# Mutating a minibinder against a GTA-gp10-like tail tube protein

The binder covered a mostly helical surface of a tail tube GTA-gp10-like protein from Hyphomicrobiales, where two stretches of the chain presented a mix of hydrophobic, polar and charged side chains. All structures and binding effects here were computed, not measured, and may be mistaken.

Target sequence: MSTLSVNGARGEVALRVGGVDLVIAAEIGRLAAVSTALECKSFIDLYQRLLGAEVAATMAAIQHLTVKGDAGQAVQELRLTDFTACKNAFTAALMHHVGEDAGKDAAVKEGETATKKSPSPSETG

Starting binder, 67 residues: SDEAMIREARRMLSRLEREASGYGDEFRELRRGFRRARATADSARRSEKLSNNLIILRLFRRFLASQ

Structure prediction before any mutation:
Amino acid sequence: MSTLSVNGARGEVALRVGGVDLVIAAEIGRLAAVSTALECKSFIDLYQRLLGAEVAATMAAIQHLTVKGDAGQAVQELRLTDFTACKNAFTAALMHHVGEDAGKDAAVKEGETATKKSPSPSETG
Amino acid sequence: SDEAMIREARRMLSRLEREASGYGDEFRELRRGFRRARATADSARRSEKLSNNLIILRLFRRFLASQ
């Protein structure tokens, strides 16, 4: 039942919009294209608009971040009920960059309660 | 917790502002985002907004590291 392959190691994320299956990736060149299309003042502006689920930003991100699937059809089928899924997918794709940069803390802290008393034996400082 | 997120944001912003020149507008935008989130009366919404702003701050840190 795999319709599109997803390369998670390259930061690819599955996204379904309406009835359309996509794969997106938040590569820096693609993010720059979204920023240019929206005439963003900065990457902060871009990220605020994407995480704020703005209509124009969501449509531009579907167009420019899609690496597989029919982005044009997806934009045509985009419904208000799809915006949360889009935001979550954009967030997941962007978090790939944070994981690459932060490294150690991103891998350990899926739960906020990871500050248990028992230390990890692999922590040799 | 909200206070842990606020402390982390303050530390990270202070460090980044010392290390990165030329991004004054971006840092002002980030600080404004945290101020608005902190001012949100509903605790669940406040935590969500703080979390979103931390994500944005970490993405900006990644961008700065790539310069």

In the starting model, binder E26, E29 and L30 on helix 2 and F60 on helix 3 gathered around target I44. Elsewhere on helix 3, binder I56 touched target I44, Y47, Q48 and L51, and binder L59 met target Y47 and L94. Binder R62 formed a salt bridge with target E100, and binder F63 rested on target F43. Each mutation was made in the best design so far, called the parent sequence, and compared with it.

## 1. F60L

The F60L variant was predicted to perform worse than the parent sequence. Binder F60 on helix 3 had rested against target I44, but the leucine variant could not be placed reliably. The larger aromatic ring may have covered the isoleucine better, and F60 stayed.

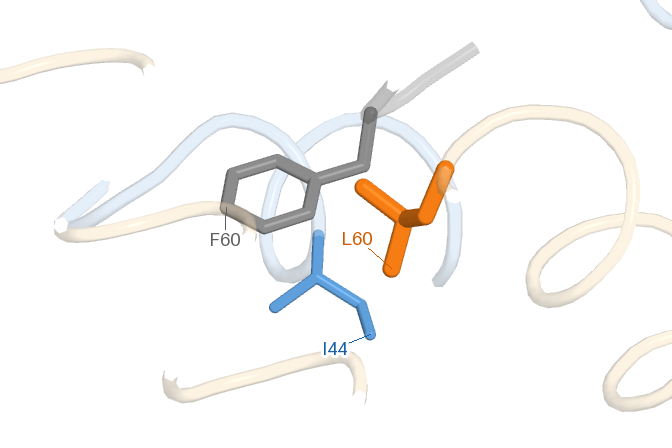
F60L beside target I44, with the old side chain in gray, the new one in orange and the target in blue. Throughout, dashed lines are the polar contacts of just the one model drawn; the text follows the consensus of the predictions, so the two can differ.

## 2. E26L

With E26L, the modelled association seemed to deteriorate. Binder E26 on helix 2 had lain against target I44. Although leucine would ordinarily suit such a neighbor, the variant had no dependable pose and was dropped.

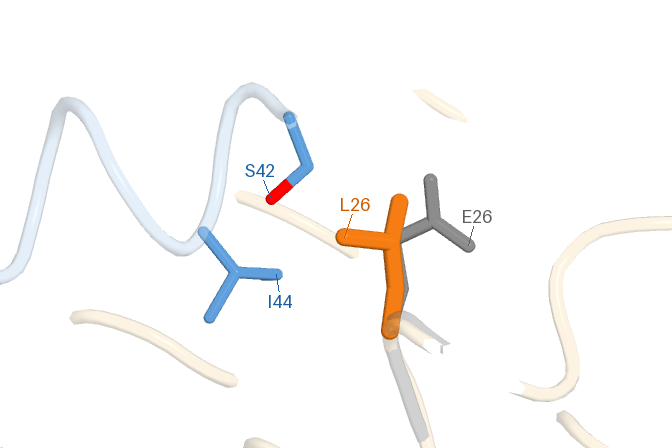
E26L near target S42 and I44, with the variant overlaid on the earlier pose.

## 3. N52D

N52D made the binder's predicted hold far tighter. Binder N52 on helix 3 had only grazed target L51 and K87, whereas aspartate formed a salt bridge with that lysine. The pose shifted, binder E48 also paired with target K87, and binder I56 lost contact with target I44. Matching the lysine's positive charge probably drove the gain, and N52D was carried forward.

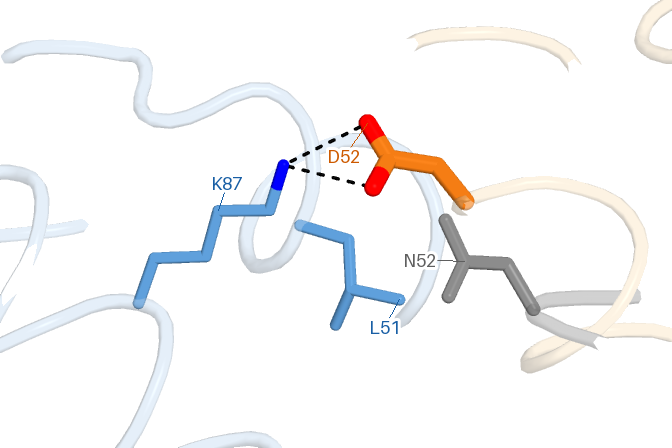
N52D with target L51 and K87.

## 4. S66N

Predicted affinity after S66N was essentially unchanged. Binder S66, near the end of helix 3, had brushed target A102, and asparagine found no consistent partner. The pose moved and binder I56 regained target I44, with no clear net benefit. The position appeared peripheral, and serine was retained.

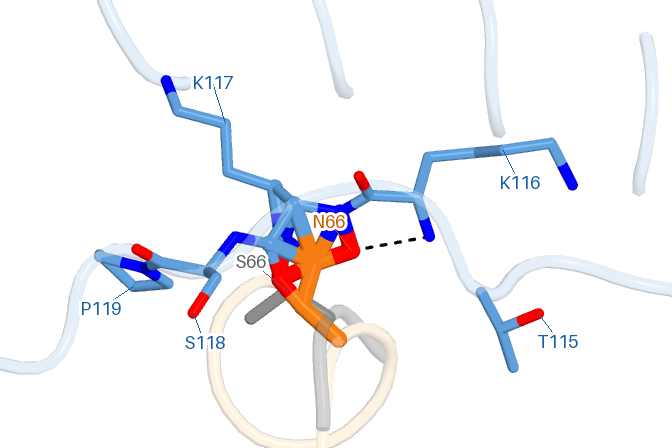
S66N with target T115 through P119, the old binder superimposed on the new pose.

## 5. L59M

In terms of predicted binding, L59M was a step backward from the parent sequence. Binder L59 on helix 3 had nestled among target Y47, L94, M95 and V98. Methionine traded target V98 for L51, and in the shifted pose binder I55 lost target T91. The longer, more flexible chain may have fitted less neatly than branched leucine, which was kept.

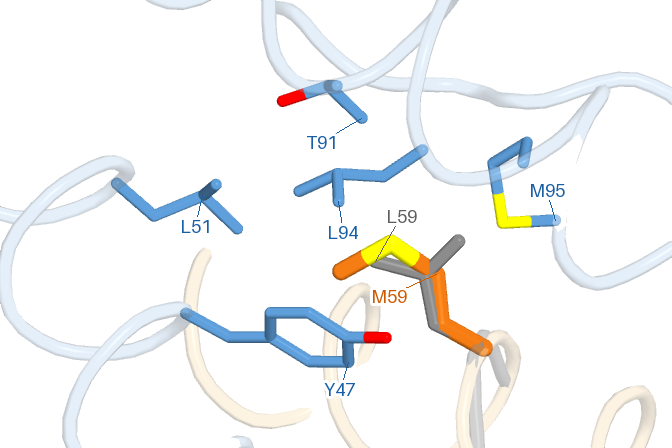
L59M among target Y47, L51, T91, L94 and M95, the old binder superimposed on the new pose.

## 6. E29L

Computationally, the binder carrying E29L bound more favorably than the parent sequence. Binder E29 on helix 2 had made a salt bridge to target K41 and a hydrogen bond to target S42. Leucine gave up both, kept the contact with target I44 and the backbone hydrogen bond to target Q48, and added packing against target D45. Binder I56 also returned to target I44. Better nonpolar packing around that isoleucine apparently outweighed the lost polar bonds, and E29L joined N52D in the parent sequence.

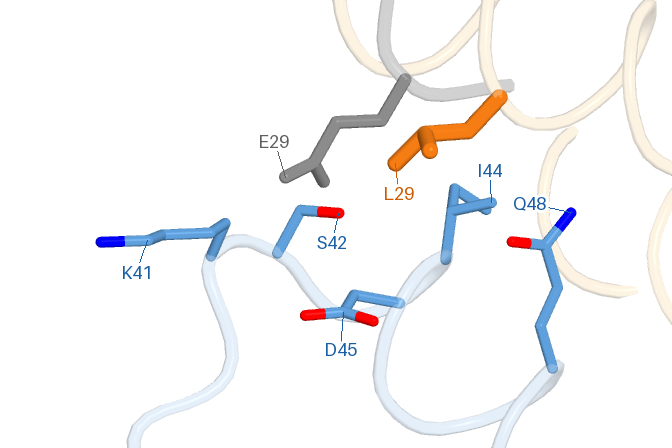
E29L with target K41, S42, I44, D45 and Q48.

## 7. E26W

The E26W variant performed far worse than the parent sequence in the prediction. Binder E26 had sat against target S42 and I44, and with tryptophan no trustworthy arrangement emerged. Since leucine had also fared poorly, losing glutamate's charge or shape may have mattered more than adding bulk. The mutation was discarded.

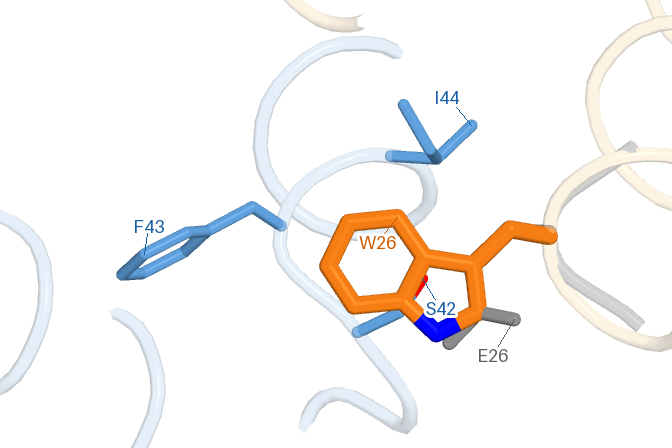
E26W beside target S42, F43 and I44.

## 8. E26V

With E26V, the computed association seemed to deteriorate sharply. A short, branched side chain replaced the binder glutamate next to target S42 and I44, and the binder's placement became uncertain. Valine is nonpolar and a poor helix former, either of which could have contributed. Glutamate stayed.

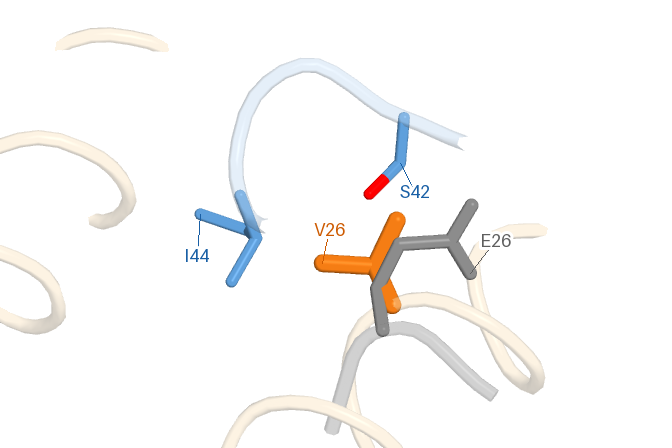
E26V beside target S42 and I44.

## 9. E48L

E48L left the predicted hold on the target far looser. Binder E48 on helix 3 had formed a salt bridge with target K87, while the variant gave no reliable contacts to inspect. This trial alone could not separate losing the charge from placing a hydrophobic group beside a lysine. Leucine was not adopted.

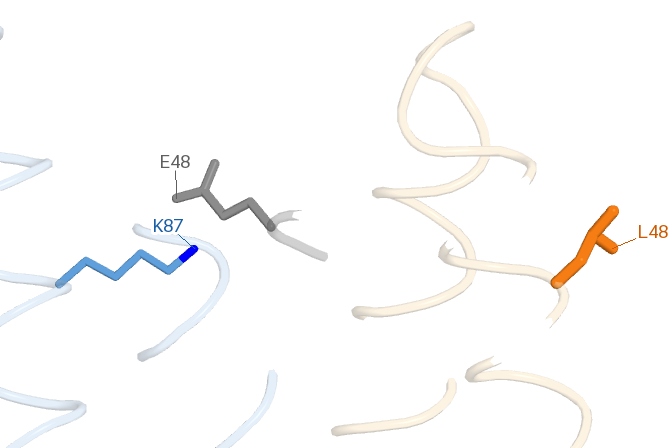
E48L and target K87, with the variant overlaid on the earlier pose.

## 10. D52I

Predicted affinity after D52I was greatly reduced. Binder D52 had touched target L51 and paired with target K87, and the isoleucine variant lacked a credible pose. Aspartate had now outperformed both a neutral amide and a hydrophobic residue, suggesting that its charge mattered. It was retained.

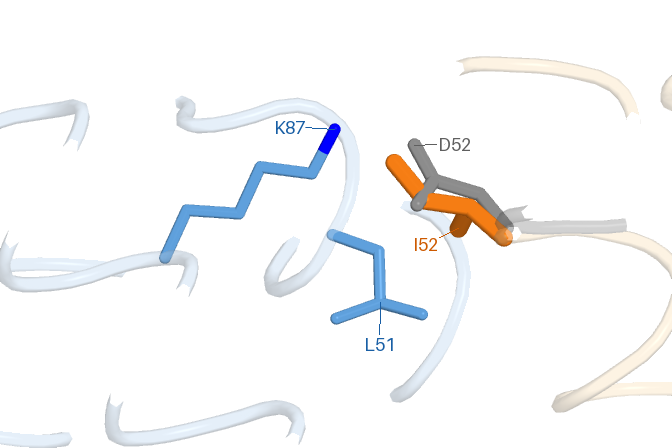
D52I with target L51 and K87, the variant overlaid on the earlier pose.

## 11. L59A

For modelled binding, L59A was a large step backward. Binder L59 had reached target Y47, L94 and V98, but alanine reached only the tyrosine. The small side chain probably left this hydrophobic patch underfilled, so the parent sequence stood.

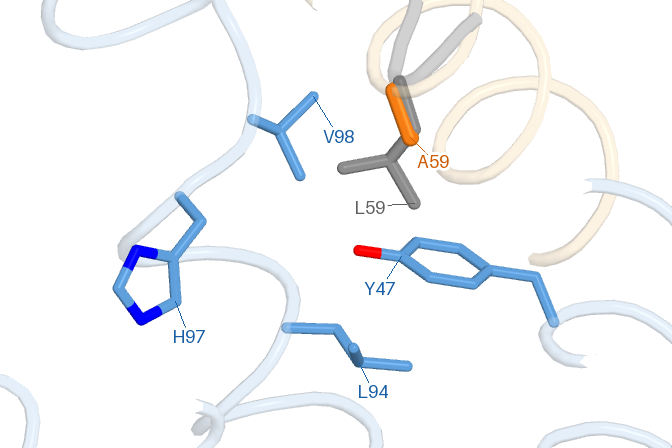
L59A with target Y47, L94, H97 and V98.

## 12. I55R

Computationally, the I55R binder bound far less favorably than the parent sequence. Binder I55 on helix 3 had lain against target L51 and M95, and with arginine the complex was poorly defined. A long, charged side chain was likely a poor match for those nonpolar partners. Isoleucine stayed.

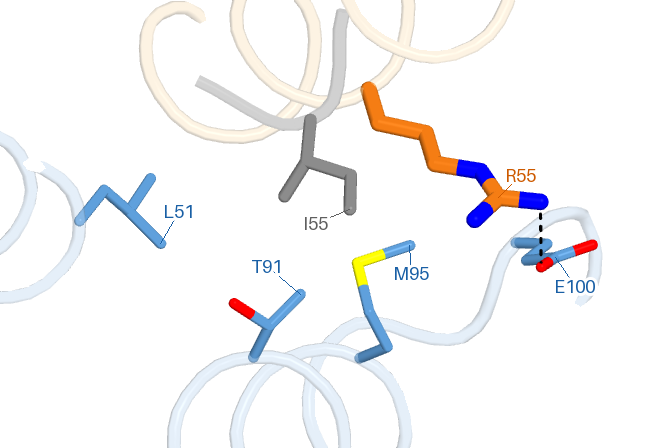
I55R with target L51, T91, M95 and E100.

## 13. E26K

The E26K variant was predicted to perform far worse than the parent sequence. Reversing the binder's charge beside target S42 and I44 left no dependable pose, and the mutation was dropped. A long polar side chain was apparently not enough, although the contacts did not explain the preference for glutamate.

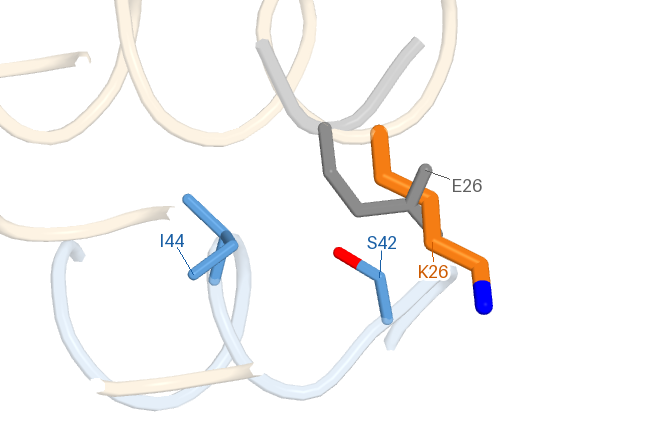
E26K near target S42 and I44, with the variant overlaid on the earlier pose.

## 14. L59M in the E29L/N52D background

With L59M in the newer parent sequence, the modelled association seemed to deteriorate severely. Binder L59 had contacted target Y47, L94 and V98, and this time the methionine variant could not be positioned with confidence. The result again suggested that shape mattered alongside hydrophobicity, and leucine remained.

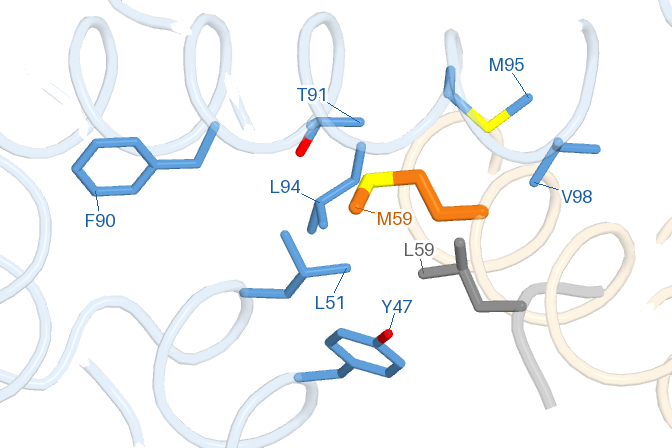
L59M amid target Y47, L51, L94, M95, V98 and their neighbors, the variant overlaid on the earlier pose.

## 15. R62I

R62I made the computed hold much looser. Binder R62 on helix 3 had hydrogen-bonded to the backbone of target H97 and had met target D101 through both packing and a salt bridge. Isoleucine only touched target V98. That nonpolar contact seemingly could not replace arginine's reach and polar bonds, so arginine was kept.

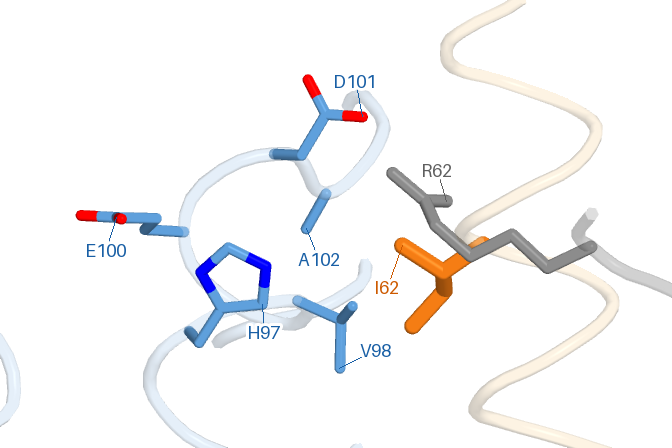
R62I with target H97, V98, E100, D101 and A102.

## 16. E48Q

Predicted affinity after E48Q was improved. Binder E48 had formed a salt bridge with target K87, which glutamine only skimmed. The pose shifted and binder I55 lost target L51, so the contacts did not account for the gain. Set beside E48L, the result suggested that this position needed polarity rather than negative charge. E48Q was carried forward.

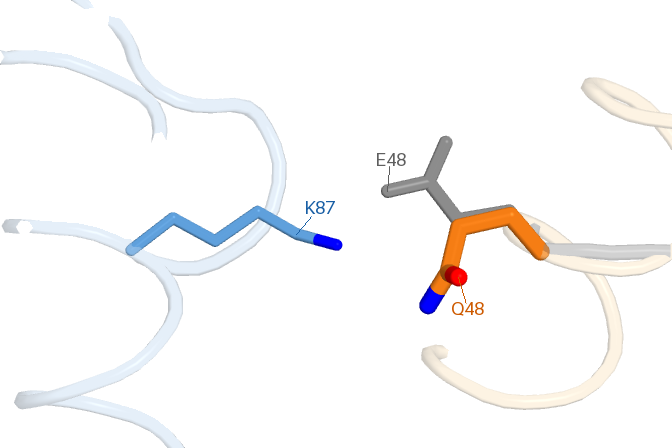
E48Q and target K87, the old binder superimposed on the new pose.

## The resulting design

The best design was E29L/E48Q/N52D. It had a confidently modelled interface and was predicted to bind far better than the starting binder.

Final sequence: SDEAMIREARRMLSRLEREASGYGDEFRLLRRGFRRARATADSARRSQKLSDNLIILRLFRRFLASQ

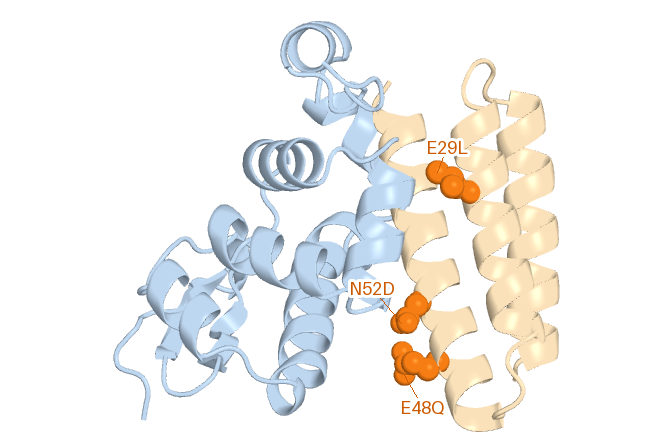
The whole final complex, with the target in pale blue, the binder in pale orange and the E29L/E48Q/N52D side chains as orange spheres.

## What this target wants from a binder

The predictions favored a hydrophobic center with specific polar partners around it. Binder L29, L30, I56 and F60 surrounded target I44, with leucine preferred over glutamate at 29 and phenylalanine over leucine at 60. Binder L59 covered target Y47, L94 and V98, and binder I55 met target M95. Binder R58 also touched target V98, but like binder L30 and I56 it was never varied.

Among polar binder positions, the models favored aspartate at 52 to pair with target K87, neutral glutamine at 48, and glutamate at 26 beside target S42 and I44. They preferred arginine at 62, which in the final model hydrogen-bonded to the backbone of target H97.

On the binder, the predictions argued against hydrophobic replacements at 26, 48, 52 and 62, positive charge at 26 or 55, and either a smaller or a longer side chain at 59.